Mutating a minibinder against a TriTu family immunity protein

The target, a TriTu family immunity protein from Bacillales, has this sequence: MLTLLKEWLSQNEKKLEGLGIKLDDLTYSVEGSPDPSLSVDHVSDSSMGRITVWSSKKIDIEVIDFNTGDTKLYEQKEITDDFPNFDLLLENYVKNMQ

The starting design, a helical minibinder of 88 residues, has this sequence: NKSELSEEIEEKIEELDRAMKKQELELDYKVLIKRIFEIAEDEDADEEDIKIVENLLEKVKEQANEGQKEIVELAEELLELVKEKVKQ

Backbone model:
Amino acid sequence: MLTLLKEWLSQNEKKLEGLGIKLDDLTYSVEGSPDPSLSVDHVSDSSMGRITVWSSKKIDIEVIDFNTGDTKLYEQKEITDDFPNFDLLLENYVKNMQ
Amino acid sequence: NKSELSEEIEEKIEELDRAMKKQELELDYKVLIKRIFEIAEDEDADEEDIKIVENLLEKVKEQANEGQKEIVELAEELLELVKEKVKQ
């Protein structure tokens, strides 16, 4: 799960930058975590965003307006597929980060 | 003088940055901190910019727990320095 998100980020980096969405931070859970996670932060002129995925196939998505602090998007989901389509899962994330 | 205030602001920025790195921050804290750093470094910052950061700070404080008190206190101190800078 974590590797799949990392690969999606690499494949889409230029697309996101073309939309004004820049990578801000990448954070893995501590070594030895019972449910390893990867957290990815992005920044744009309008928003800050965070995607977190867990090895247990959970995904959290959050977007906050950078100027007001209001939550624009907040989703907590379980991923049912071993090979999820992140283009679809993150469609609303990318729209709200613009 | 302005040079001394600028040094105080830079030192507070570094202190806050170190405090942030000690813990994983919720995204709303990251938003607050990035905004306050922007206005602290902006020589053209004005009262409207300060009001935006004050509103962000109040939202964060409503949800702050014991572990986040240091971040809130440092952000408040930095904002006071920035307010002093804007008055000059």

The site comprises the target's strand residues Asp24, Asp25, Thr27, Asp41, Met48, Gly49, Arg50, Glu62, Ile64 and Asp65, and its loop residues Phe66, Asn67, Thr68 and Gly69. The binder meets it mainly through helix 2. All structures and outcomes described here are computed, and none has been measured. Every mutation is in the binder, and each mutant is compared with the parent, the best design up to that point.

1. How does p.Leu25Gln + p.Arg35Glu compare with the starting design? It is predicted to bind far more weakly, and no reliable complex can be modelled. In the parent, loop residue Leu25 hydrogen-bonds through its backbone to target Arg50, while Arg35 of helix 2 lies against target Phe66 and bonds to its backbone. Glutamate would bring negative charge to an already acidic site, but either mutation could be responsible. The parent stays.

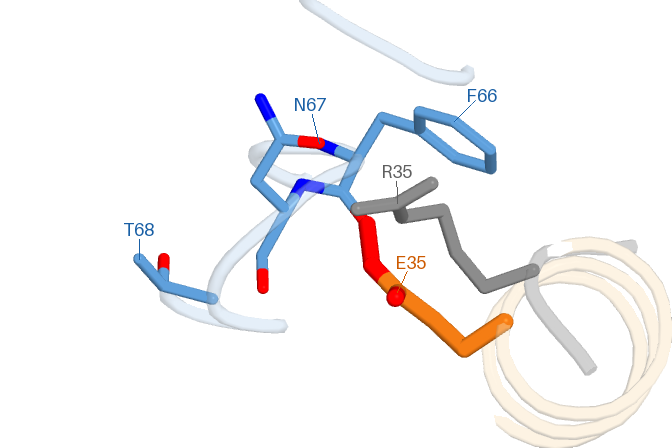
The p.Arg35Glu mutation near target Phe66, Asn67 and Thr68, with the old side chain gray, the new one orange and target residues blue. Each close-up shows one of several predicted models, with close polar atoms joined by dashes; the discussion ignores those that don't recur across predictions.

2. What does p.Ile50Ala do in helix 3? It is predicted to be neutral. Neither isoleucine nor alanine keeps a lasting contact with the target, so the shorter side chain apparently costs the interface nothing. The mutation is not kept.

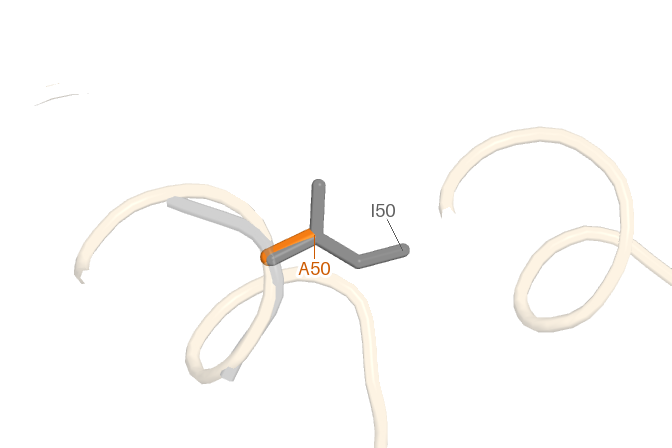
The p.Ile50Ala mutation, with no target residue near enough to draw.

3. What follows from p.Asp28Glu in helix 2? Predicted binding is about the same. Aspartate only grazes target Ile64, whereas the longer glutamate packs against it but also brings its charge near target Glu62. Added packing and repulsion may cancel out, and the parent stands.

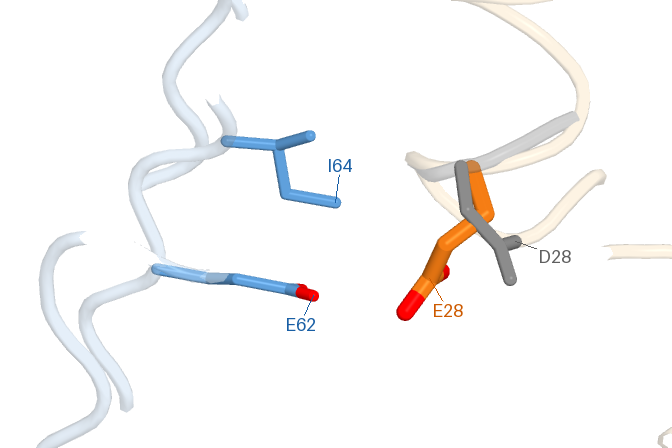
The p.Asp28Glu mutation beside target Glu62 and Ile64.

4. How does p.Glu24Gln, in the loop before helix 2, fare? This mutant is predicted to bind about as tightly as the parent. Glutamate just brushes target Thr27, while the uncharged glutamine rests on target Thr27 and Arg50 and hydrogen-bonds to target Ser39. Extra contacts need not improve a design, and Glu24 stays.

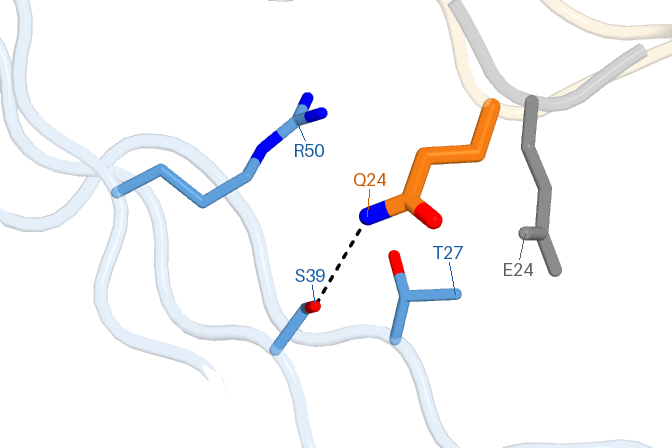
The p.Glu24Gln mutation with target Thr27, Ser39 and Arg50.

5. What is the effect of p.Glu24Asp + p.Lys59Met? The pair is predicted to stabilize the complex, and this mutant becomes the parent. Neither new side chain holds a steady contact. Position 24 loses its light touch on target Thr27, and position 59, in helix 3, gives up a hydrogen bond to the backbone of target Thr68 and a salt bridge with target Asp70.

Elsewhere, binder Arg35 gains a hydrogen bond to the backbone of target Asn67, binder Lys30 loses its salt bridge with target Asp25, and binder Leu56 leaves target Thr68. The binder may be settling differently, but these contacts do not explain the gain, and neither mutation can be credited alone.

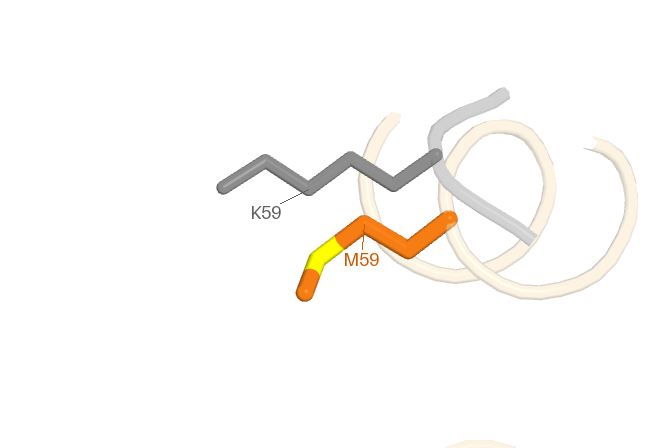
The p.Lys59Met mutation, with the old binder laid onto the new pose and no target residue close enough to draw.

6. What happens with p.Val31Arg in helix 2? The mutant is predicted to bind more tightly and takes over as the parent. Valine packs against target Met48, Ile64 and Phe66. Arginine keeps that packing, extends it to target Gly69, and hydrogen-bonds to the backbone of target Phe66 and Asn67. Its long hydrocarbon stem probably stands in for valine while its tip reaches the loop's carbonyl oxygens.

Nearby, binder Lys30 regains its salt bridge with target Asp25. Binder Arg35 now leans on target Asn67 and gives up its bond to the backbone of target Phe66.

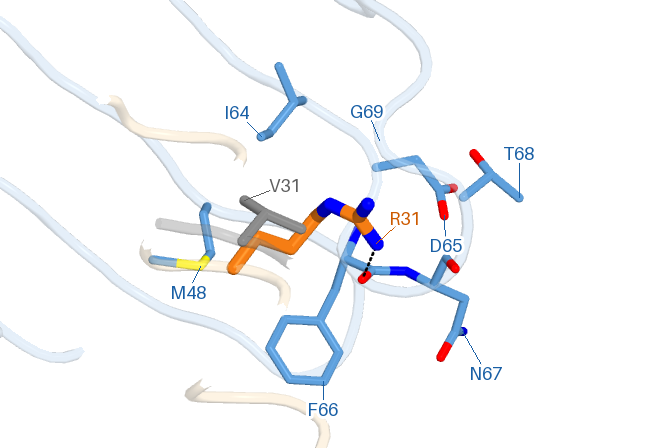
The p.Val31Arg mutation with target Met48, Ile64 and the stretch from Asp65 to Gly69.

7. How does p.Leu27Phe in helix 2 affect binding? It is predicted to be deleterious. Leucine sits against target Met48, Gly49, Arg50, Glu62 and Ile64, and phenylalanine touches the same residues, so the contacts alone do not explain the loss. A larger, rigid ring may fit this patch of sheet less well. Leu27 is retained.

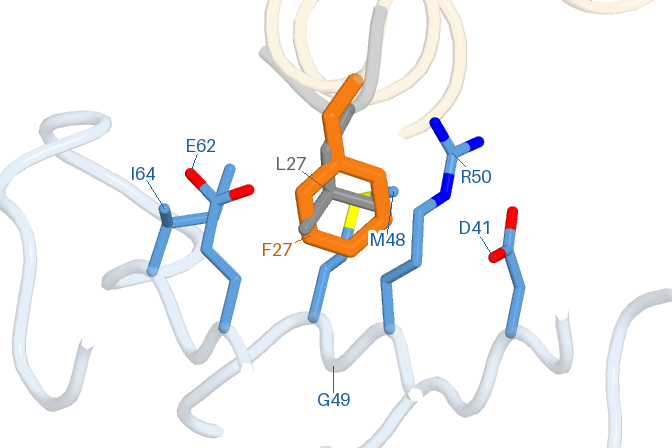
The p.Leu27Phe mutation among target Asp41, Met48, Gly49, Arg50, Glu62 and Ile64.

8. What comes of p.Arg35Gly? Binding is predicted to be weaker. Arginine packs on target Phe66 and Asn67 and bonds to the Asn67 backbone, while glycine makes only faint contact with Phe66. Losing this hold on the target's loop is a likely cause, and glycine may also loosen helix 2. The parent keeps Arg35.

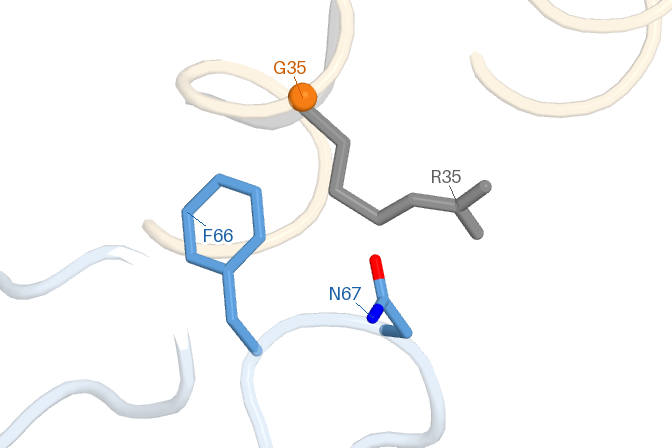
The p.Arg35Gly mutation beside target Phe66 and Asn67.

9. What does p.Lys30Ala do in helix 2? It is predicted to destabilize the complex severely, leaving no dependable pose. The parent's lysine forms salt bridges with target Asp24, Asp25 and Asp41 and packs on target Met48, despite lying near the positive charge of target Arg50. Alanine has neither the charge nor the reach for this, which probably accounts for the loss. Lys30 stays.

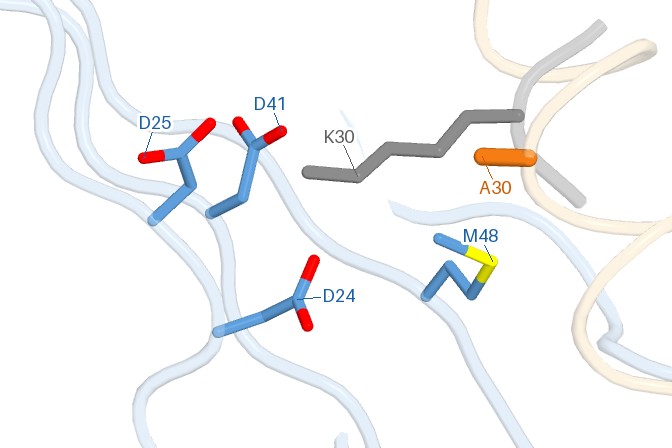
The p.Lys30Ala mutant laid onto the parent's pose, with target Asp24, Asp25, Asp41 and Met48.

10. How does p.Leu27Phe + p.Ile52Ser perform? This mutant is predicted to bind much more weakly and is discarded. Phe27 again touches the same target residues as leucine, and position 52, in helix 3, has no steady target contact before or after. Binder Lys30, however, loses its salt bridge with target Asp25. The drop exceeds that of p.Leu27Phe alone, perhaps because the small, polar serine weakens the binder's own packing.

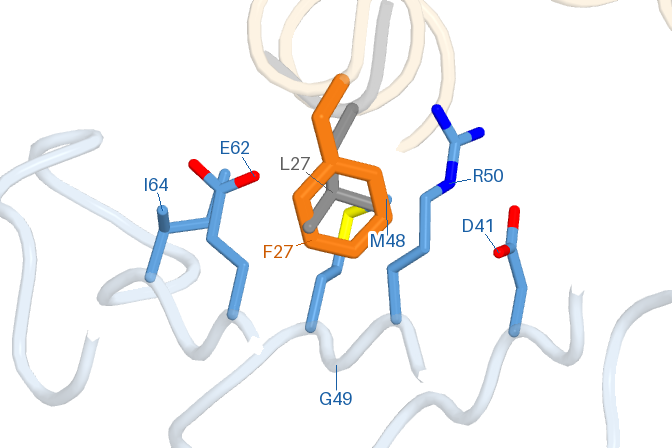
The p.Leu27Phe mutation of this double mutant, with target Asp41, Met48, Gly49, Arg50, Glu62 and Ile64.

11. What about p.Leu27Phe + p.Met59Lys? The combination is predicted to be strongly deleterious, and its placement on the target is uncertain. It replaces the leucine that packs on the target's sheet and restores the original lysine at position 59, where methionine has no lasting contact. The parent's contacts do not show why this falls further than p.Leu27Phe alone. Neither mutation is kept.

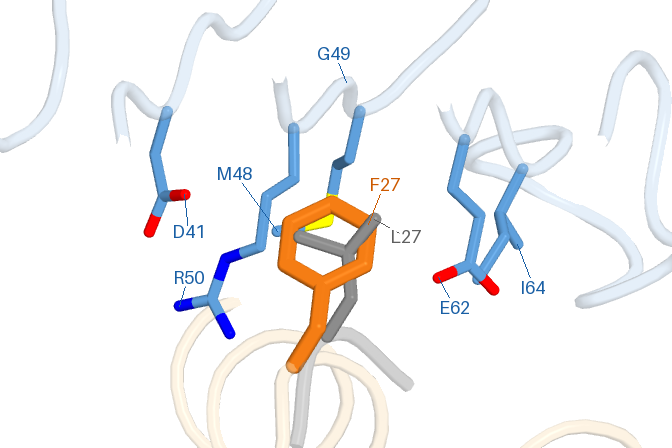
The p.Leu27Phe mutation of this mutant, near target Asp41, Met48, Gly49, Arg50, Glu62 and Ile64.

12. What does p.Met59Lys do by itself? It is predicted to be neutral, so the parent keeps Met59. Like methionine, the lysine makes no steady contact, and its earlier bonds to target Thr68 and Asp70 do not return. This hints that methionine was not the source of the gain in mutant 5, although Arg31 has been added since. It also suggests that the loss in mutant 11 depends on Phe27.

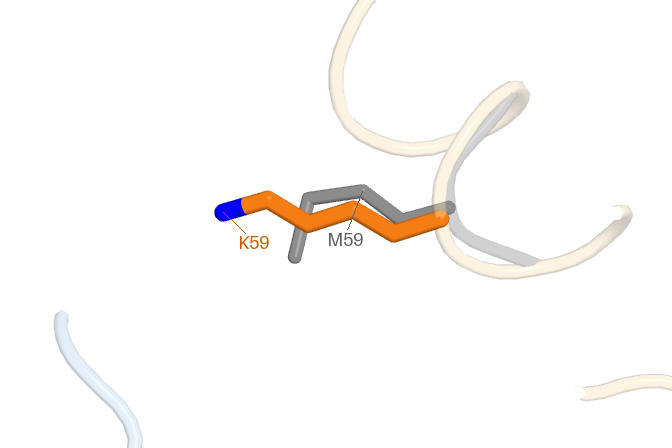
The p.Met59Lys mutation, with no target residue within drawing range.

13. How does p.Lys30Met compare with the parent? Far weaker binding is predicted. Methionine is nearly as long as lysine and still packs on target Met48, but the salt bridges with target Asp24, Asp25 and Asp41 are gone. Together with the alanine mutant, this points to positive charge as the main requirement here. Lys30 is retained.

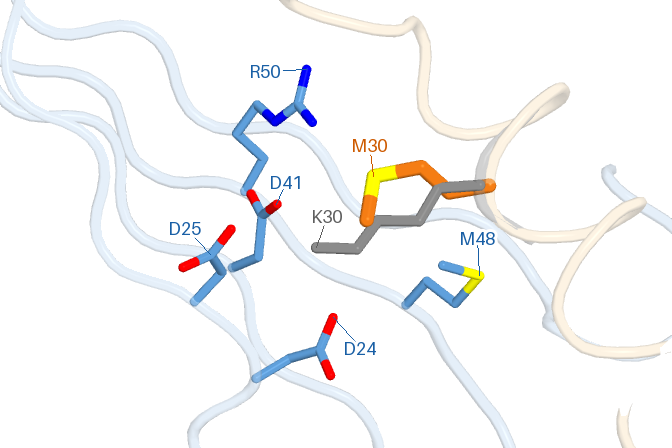
The p.Lys30Met mutation with target Asp24, Asp25, Asp41, Met48 and Arg50.

14. What results from p.Lys21Arg + p.Leu27Gln? The pair is predicted to destabilize the complex greatly, and no trustworthy pose emerges. Lys21, in helix 1, only skims target Asp24 and Asp25, and arginine preserves its charge. Glutamine puts a polar amide where leucine packs against target Met48 and Ile64, making it the likelier cause, though neither mutation is tested alone. The parent is unchanged.

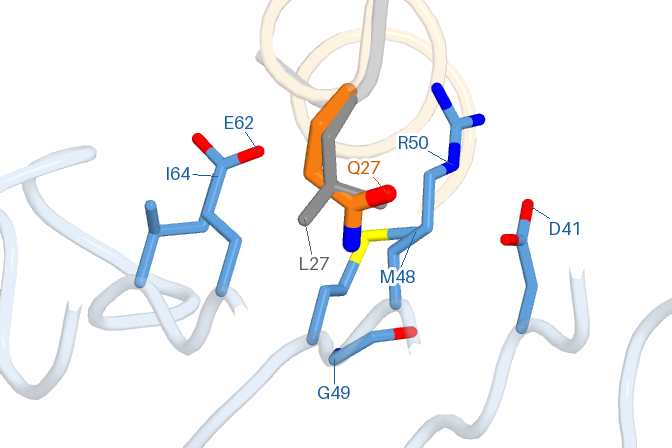
The p.Leu27Gln mutation, with the mutant laid onto the parent's pose near target Asp41, Met48, Gly49, Arg50, Glu62 and Ile64.

15. How does p.Asp24Leu + p.Leu27Phe fare? It is predicted to bind far more weakly and is set aside. Binder Asp24 makes only glancing contact with target Thr27, whereas leucine packs on target Thr27, Ser39 and Arg50. Phe27 has the same neighbours as Leu27. The added packing does not offset the phenylalanine, and the contacts leave the deeper loss unexplained.

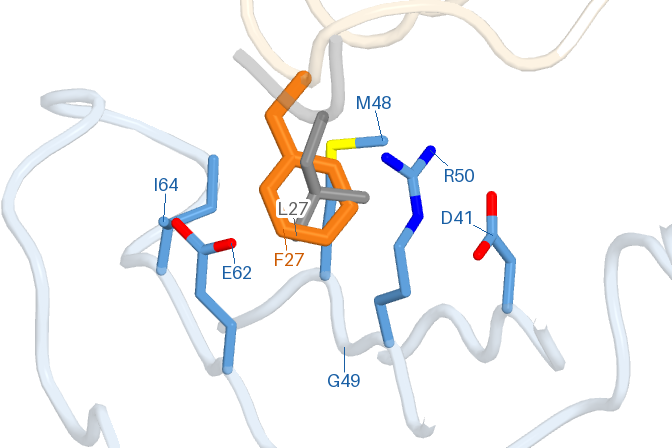
The p.Leu27Phe mutation of this pair, with target Asp41, Met48, Gly49, Arg50, Glu62 and Ile64.

16. What is the effect of p.Leu25Trp? It is predicted to be highly deleterious, with no convincing complex, so Leu25 stays. Leucine's hydrogen bond to target Arg50 comes from its backbone, which tryptophan shares, so the cause is not evident from the contacts. Leucine may help shape the loop leading into helix 2, an idea also compatible with the result for Gln25 in mutant 1.

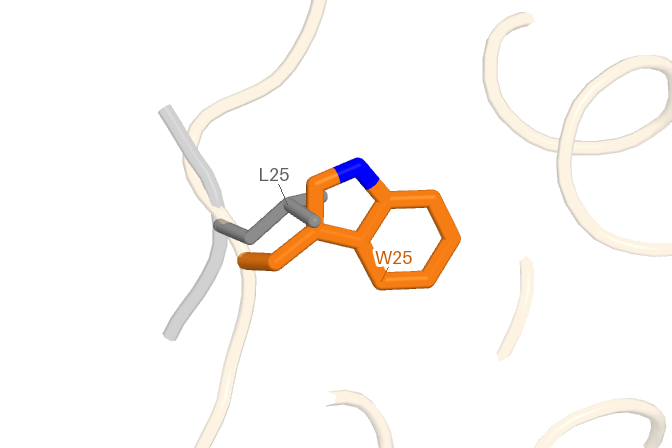
The p.Leu25Trp mutant laid onto the parent's pose, with no target residue near enough to show.

The best design overall is mutant 6, which carries p.Glu24Asp + p.Val31Arg + p.Lys59Met. Its interface is modelled with confidence, and it is predicted to bind more tightly than the starting design.

Its sequence is: NKSELSEEIEEKIEELDRAMKKQDLELDYKRLIKRIFEIAEDEDADEEDIKIVENLLEMVKEQANEGQKEIVELAEELLELVKEKVKQ

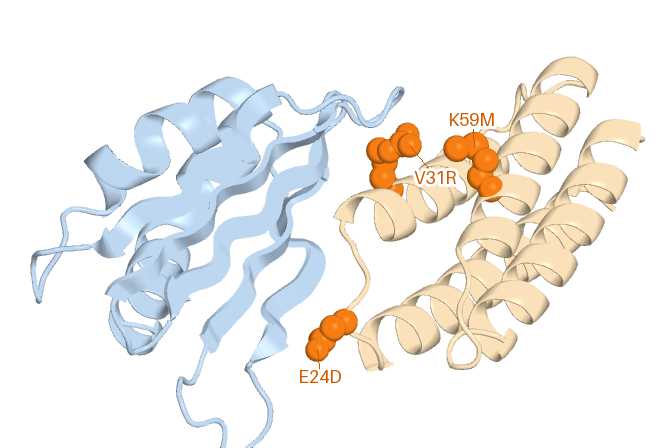
The final complex, with the target pale blue, the binder pale orange and the side chains that differ from the start as orange spheres.

The predictions favor a binder whose helix 2 combines compact hydrophobic packing with long, positively charged side chains. Position 30 calls for lysine to meet target Asp24, Asp25 and Asp41, and position 27 for leucine against the sheet around target Met48 and Ile64. Arginines at positions 31 and 35 suit the target's loop, packing on Phe66 and bonding to the backbone. Binder Lys34, which pairs with target Asp24 and lies on target Met48 and Phe66, fits this pattern but is untested. Leucine is the favored residue at binder position 25, whose backbone bonds to target Arg50.

Binder positions 28, 50 and 59 tolerate the single substitutions tried, and extra contacts from position 24 bring no predicted gain. The changes to avoid are an uncharged residue at position 30, phenylalanine and probably glutamine at 27, glycine at 35, and tryptophan at 25.